The starting design was a helical minibinder of 70 residues, set against an SMI1/KNR4 family protein from Saccharibacillus. All structures and outcomes described here were computed by a model, not measured in an experiment.

Target sequence: MNIPAMIQKLRGYGLVFDPGLTPEEVERVEREYGILFPPDLRALLEAAVPRGEKFPNWRDFSERNKRRIREKLDWPLEALLFDVEYNRYWHADWGDRPSDLNEAKEAASRFYHTNIPKLIPIYGHRYLPETPHETENPVFSVWQADVIPYGEDLKQYFEIEFGGRPYTDLRYENVKPIVFWRELSE

Starting design: MKEKKVEKKLTESFFYKAKIAIMFKKFGLKKKAEKRLEKMKNLIEFFSKFSGSKEKVELFKKLVELVEKL

Predicted complex (target, then binder):
Amino acid sequence: MNIPAMIQKLRGYGLVFDPGLTPEEVERVEREYGILFPPDLRALLEAAVPRGEKFPNWRDFSERNKRRIREKLDWPLEALLFDVEYNRYWHADWGDRPSDLNEAKEAASRFYHTNIPKLIPIYGHRYLPETPHETENPVFSVWQADVIPYGEDLKQYFEIEFGGRPYTDLRYENVKPIVFWRELSE
Amino acid sequence: MKEKKVEKKLTESFFYKAKIAIMFKKFGLKKKAEKRLEKMKNLIEFFSKFSGSKEKVELFKKLVELVEKL
């Protein structure tokens, strides 16, 4: 992705930006939340930080905002656990479902933290997988176990979300096979 | 308290699915829209068994009908 060109395009869509994160600010964010920005997301945030209600405020280290960001980071697991409890959700790879609800939730949580790529919030309930540590990871929209792809990569995502690009340009067969998430998004 | 928090999450899930179904209808993605409509109907059944508002259930049923006709 050509970062300067993408930012200019996003400004044309009406987005407003603050100055980019310094390397020191990126390291502080990654340390604070235990995350590693994929290379293209890092490059974008170092060039300019999008402003808006649905964009995470990565530069605001107030306790209130840190809690808000941790809630967004926790959302995909909490959403899956909600469906485990209230919608009989159980993934085939999680083994036999324990009869005790707390044991079922603990098993799902352990599998999640051990085997499932962490999702980094980018806009509202849109997420970018942390792993693999590569450019052009797909963007997913996550609400409970109802996951859909929303971009084959960040560039396509921004064009669909903000630029009026038709969703039908997104082809499931072109979505990088992110462990767990791509299959769940089918 | 716990019951009200669950009801809020189910309501948010219902409207999220409606929004996605409408988007899929807009783009002619009939099977994907139908998948969301089926999930919306399942949520209505759960609300009907859950001690919830009869008015909310009827509103949800009407929204499903409207989205089906788009």

The binder's first helix supplied most of the interface. Its V6 rested against target Y86, K9 and L10 against F82, I20 and F24 against I148, and M23 and F27 against Y167, with F27 also reaching T168. Binder Y16 lay against target W143 and hydrogen-bonded to S141. From the second helix, R36 and K39 formed salt bridges with target D146. Each step was compared with the incumbent, the best design up to that point.

## Step 1: V6→D/K9→L

The replacements V6→D/K9→L, in the first helix, left predicted affinity about the same. Leucine kept the lysine's contact with target F82. Aspartate stayed against target Y86 and added a hydrogen bond to it, but sat near the like charge of target E85, so gain and cost may have cancelled. The starting design remained the incumbent.

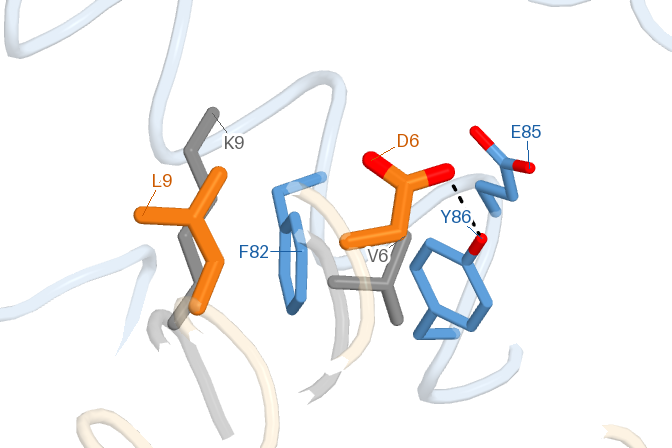
V6→D/K9→L beside target F82, E85 and Y86, with old side chains gray, new ones orange and target residues blue. Throughout, dashed lines are the polar contacts of just the one model drawn; only those that persist from model to model count as bonds in the text.

## Step 2: K9→L

Made alone, K9→L ranked about level with the incumbent and was not kept. Either side chain lay against target F82, suggesting that the ring was served as well by lysine's hydrocarbon stem as by leucine.

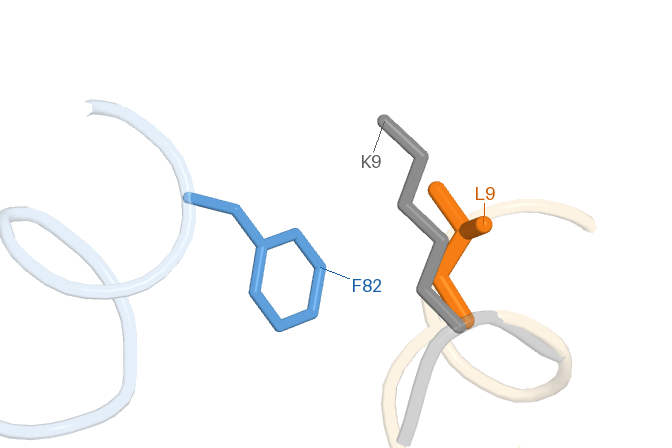
K9→L beside target F82.

## Step 3: R36→G/K39→R

With R36→G/K39→R in the second helix, the design was about as likely to bind, by the model. Glycine gave up a salt bridge to target D146. The new R39 maintained its own bridge to D146, met target N87 and hydrogen-bonded to the backbone of A145, perhaps making up the loss. Neither replacement was carried forward.

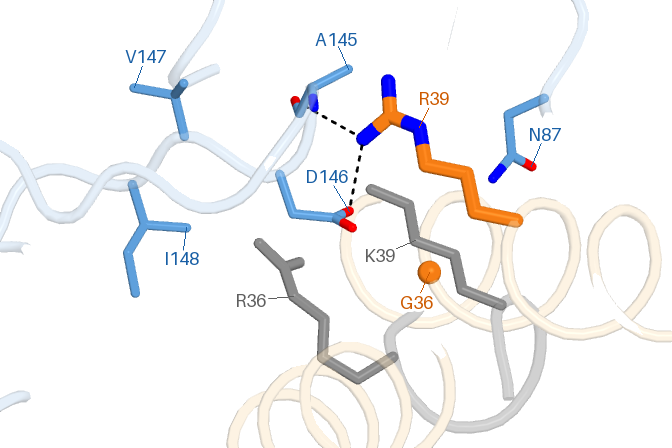
R36→G/K39→R with target N87, A145 and D146.

## Step 4: K17→N

Predicted affinity fell with K17→N, and the replacement was discarded. In the first helix, the lysine had only grazed target D146. A long, positive side chain may suit that acidic neighbor, but the model could not place the variant reliably, so the contacts did not establish a cause.

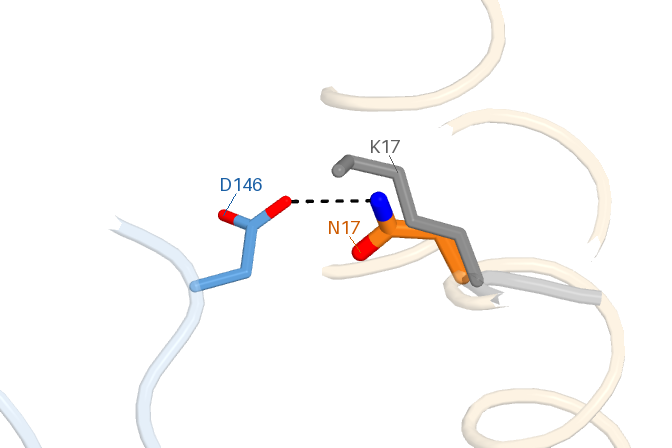
K17→N near target D146.

## Step 5: K9→Q/Y16→T

The first-helix pair K9→Q/Y16→T made little difference to the ranking and was set aside. Glutamine still met target F82. Threonine stayed against target W143 without the tyrosine's hydrogen bond to S141, which suggested that neither that bond nor the large ring was essential.

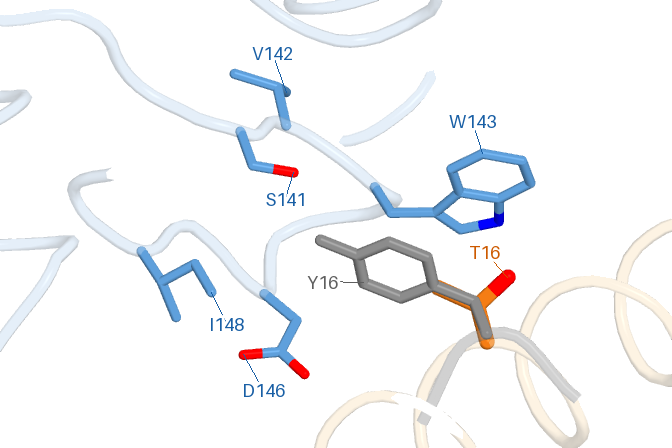
Y16→T with target S141, W143 and their neighbors.

## Step 6: I20→M/L29→Q

I20→M/L29→Q was expected to leave affinity much as it was, and the incumbent stood. Methionine took over the isoleucine's nonpolar contact with target I148, while binder position 29, in a loop, had no lasting contact with the target before or after.

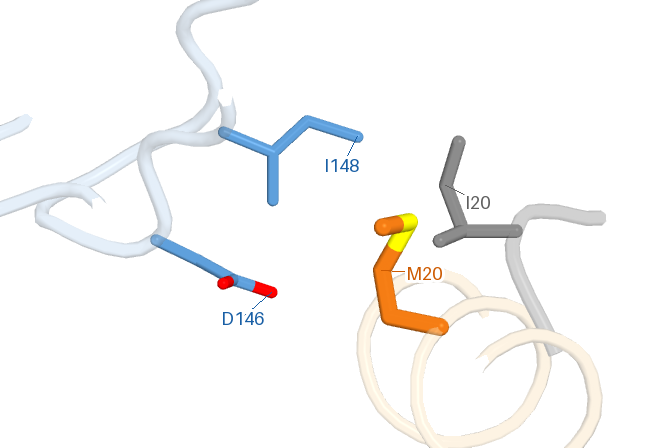
I20→M beside target D146 and I148.

## Step 7: I20→F/K35→N

The design carrying I20→F/K35→N ranked about the same and was not adopted. Phenylalanine covered target I148 and extended to Y150, while asparagine in the second helix lost the lysine's faint contact with target E186. Wider nonpolar contact brought no net benefit in this pairing.

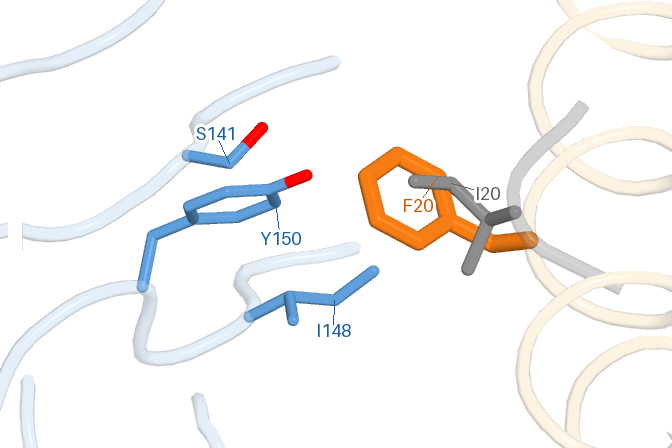
I20→F with target S141, I148 and Y150.

## Step 8: E12→L/F27→Y

Predicted affinity held steady after E12→L/F27→Y, so both first-helix replacements were dropped. Position 12 only brushed target W143 with either side chain. Tyrosine preserved the contacts with target Y167 and T168 and added P166, to no evident advantage.

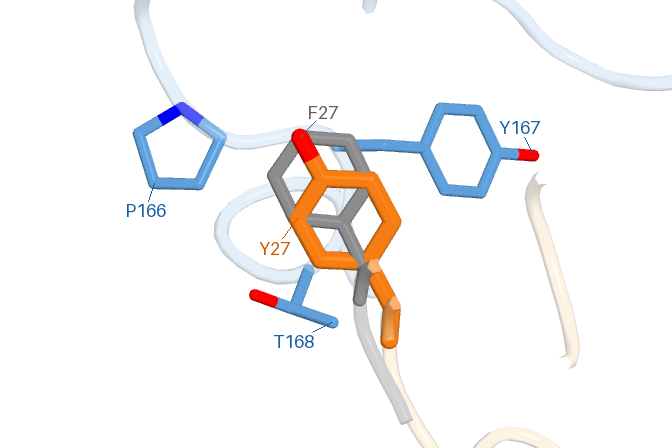
F27→Y beside target P166, Y167 and T168.

## Step 9: Y16→V/F46→S

Y16→V/F46→S ranked better, and this design became the incumbent. Valine retained contact with target W143 while giving up the hydrogen bond to S141. In the second helix, F46 had scarcely reached target Y86, whereas serine hydrogen-bonded to its backbone. A small hydroxyl-bearing residue may suit that spot, and a compact nonpolar one may suit the tryptophan, but neither replacement was tested alone.

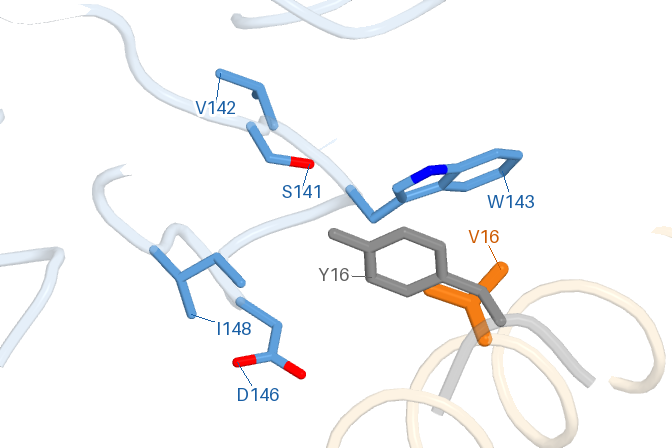
Y16→V with target S141, W143 and their neighbors.

## Step 10: S13→R

Predicted affinity rose with S13→R, which joined V16 and S46 in the incumbent. From the first helix, serine had reached only target Q144. Arginine kept that contact, lay along F82, hydrogen-bonded to the backbone of A79 and formed a salt bridge with D83. Its long stem and charged tip probably suited a target helix offering both a ring and oxygen acceptors. Elsewhere, binder K17 gained a salt bridge to target D146 as K39 lost one.

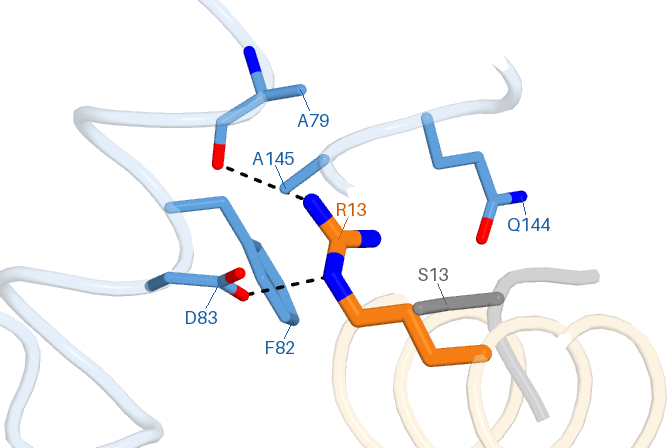
S13→R among target A79, F82, D83 and Q144.

## Step 11: K35→E

The charge reversal K35→E was expected to reduce affinity and was rejected. Lysine had rested against target E186 and hydrogen-bonded to its backbone, whereas glutamate hardly made contact. Glutamate's side chain cannot donate that bond and may have been repelled by the acidic end of the target chain. Binder R36 also lost its hydrogen bond to the backbone of target V147.

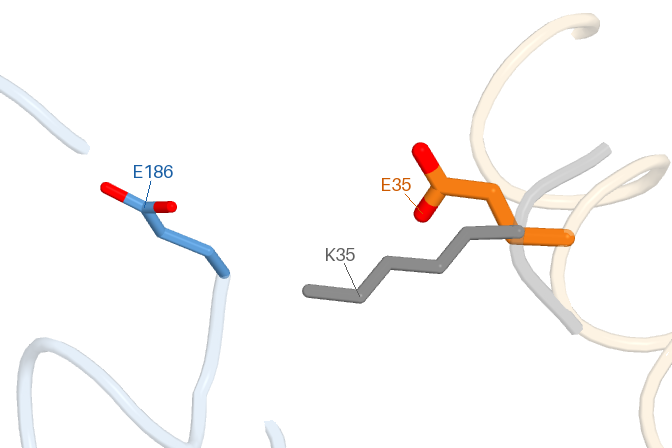
K35→E beside target E186.

## Step 12: R13→L/V16→I

R13→L/V16→I made the design less likely to bind, by the model, and the incumbent stayed. Leucine still met target F82 and Q144 but could supply neither the hydrogen bond to A79 nor the salt bridge to D83. Since isoleucine preserved the contact with target W143, losing the arginine seemed the likelier cause, although the two effects were not separated.

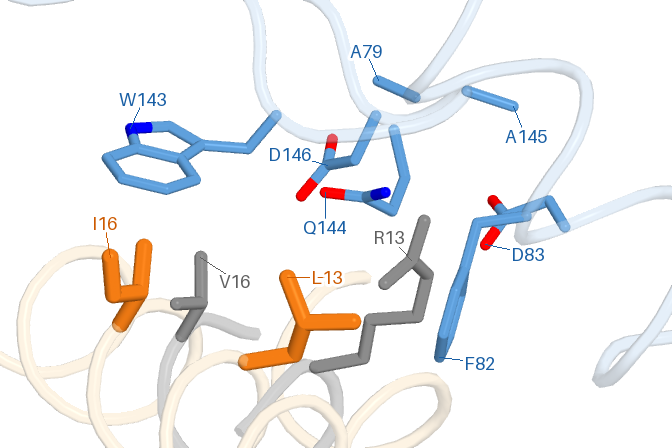
R13→L/V16→I with target A79, F82, D83, W143 and Q144.

## Step 13: L10→D/R13→M

With L10→D/R13→M, predicted affinity fell steeply, and neither was retained. Binder L10 had lain against target F82, which aspartate only skimmed. Methionine met F82 and Q144 but lacked the arginine's polar bonds. The binder shifted, and its V6 and K9 lost their contacts with the target's aromatic patch. Placing a carboxylate by that nonpolar surface plausibly compounded the loss of arginine.

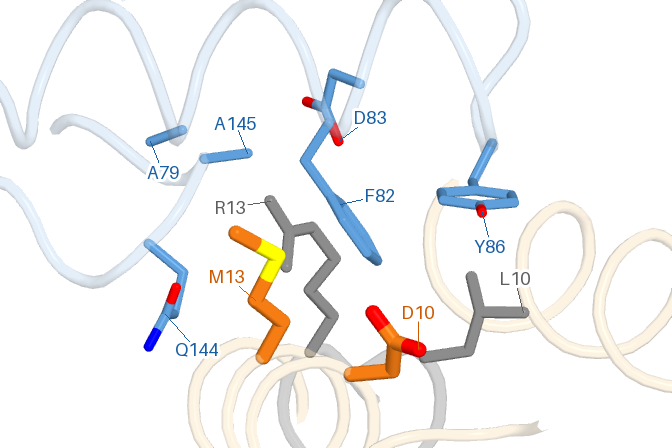
L10→D/R13→M with target A79, F82, D83, Y86 and Q144.

## Step 14: F27→M/L43→Y

The design with F27→M/L43→Y ranked far better and became the incumbent. Methionine held the same contacts with target Y167 and T168 as phenylalanine had. In the second helix, L43 had hardly reached target N87, but tyrosine settled against N87 and D83 and hydrogen-bonded to D83. Binder F24 and K32 also gained contact with target Y172, while R13 drew away from D83. The tyrosine's reach and hydroxyl offered the most apparent explanation, though the gain belonged to the pair.

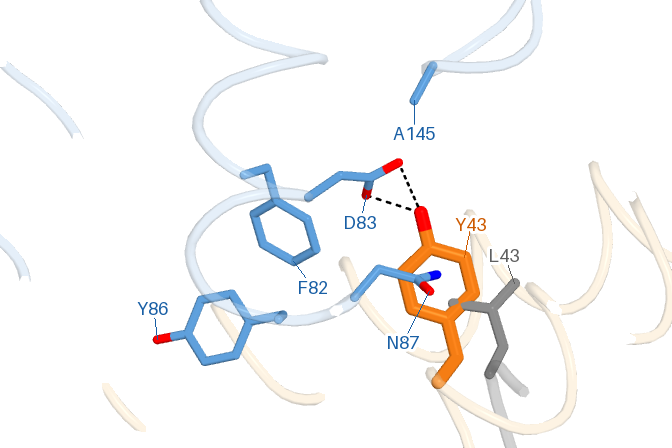
L43→Y with target D83, N87 and their neighbors.

## Step 15: R13→S/Y43→I

R13→S/Y43→I ranked worse, leaving the incumbent in place. Serine lost the arginine's contacts with target A79 and F82, and isoleucine lost the hydrogen bond to D83 and only grazed N87. Both side chains were probably too short to engage this region well, but their shares of the loss were unknown.

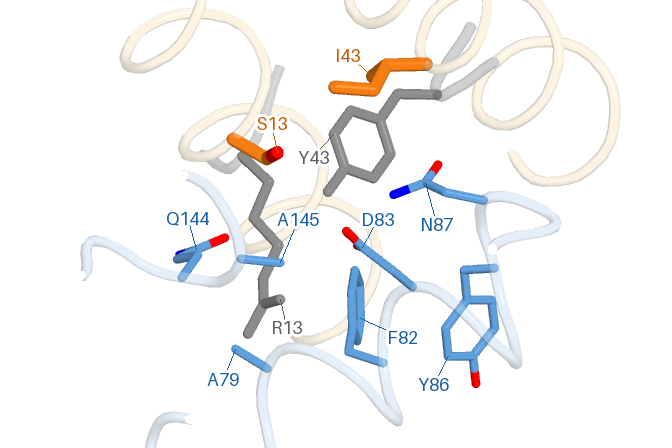
R13→S/Y43→I with target A79, F82, D83, N87 and Q144.

## Step 16: R13→Q

The single replacement R13→Q was expected to reduce affinity greatly and was not kept. Glutamine met target F82 and Q144 and hydrogen-bonded to D83 and N87, but lost the bond to the A79 backbone. Binder K39 and N42 meanwhile lost their hydrogen bonds to N87, so the new bonds may have displaced more useful ones. That could explain why the drop was larger than with serine and isoleucine, but only in part, since that pair lost the same bonds to N87.

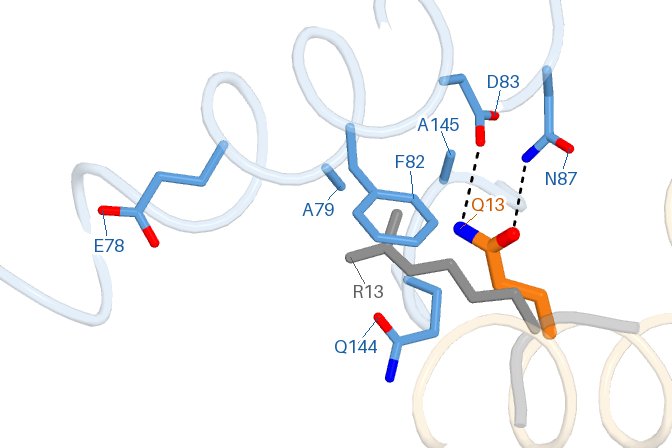
R13→Q among target A79, F82, D83, N87 and Q144.

## The resulting design

The best design came from step 14 and ranked far better than the start, with a confidently predicted interface. It carried S13→R/Y16→V/F27→M/L43→Y/F46→S.

Final sequence: MKEKKVEKKLTERFFVKAKIAIMFKKMGLKKKAEKRLEKMKNYIESFSKFSGSKEKVELFKKLVELVEKL

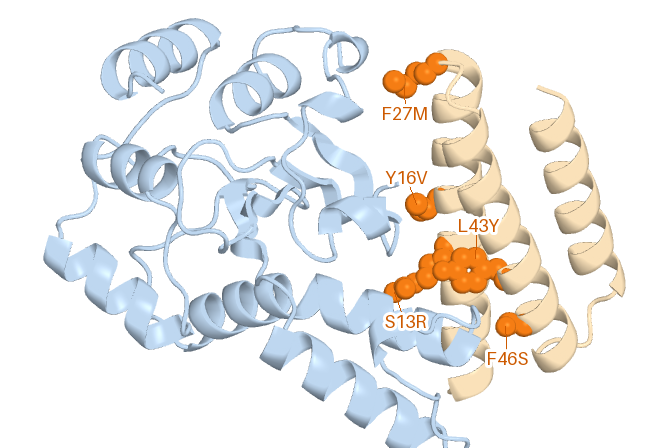
The whole final complex, with the target pale blue, the binder pale orange and side chains that differ from the start as orange spheres.

Along the binder's first helix, the predictions favored arginine at 13, spanning target F82 to reach the backbone of A79, and lysine at 17 beside target D146. Nonpolar side chains carried much of the remainder: V6 and L10 at the target's F82 and Y86 patch, valine at 16 against W143, F24 against I148 and Y172, and methionine at 27 against Y167 and T168. Positions 9 and 20 tolerated the alternatives tried in the starting design.

On the second helix, the favored design had tyrosine at 43 bonding to target D83 and serine at 46 bonding to the backbone of Y86, each introduced alongside another replacement. Positive side chains at 32, 35 and 36 faced the acidic target residues D146 and E186, while binder K39 and N42 held target N87.

The predictions argued against shortening K17 to asparagine, putting negative charge at 35 or, on the evidence of a paired replacement, putting it at 10. Most consistently, they favored keeping R13: every variant that removed it ranked worse, even when the substitute made hydrogen bonds of its own.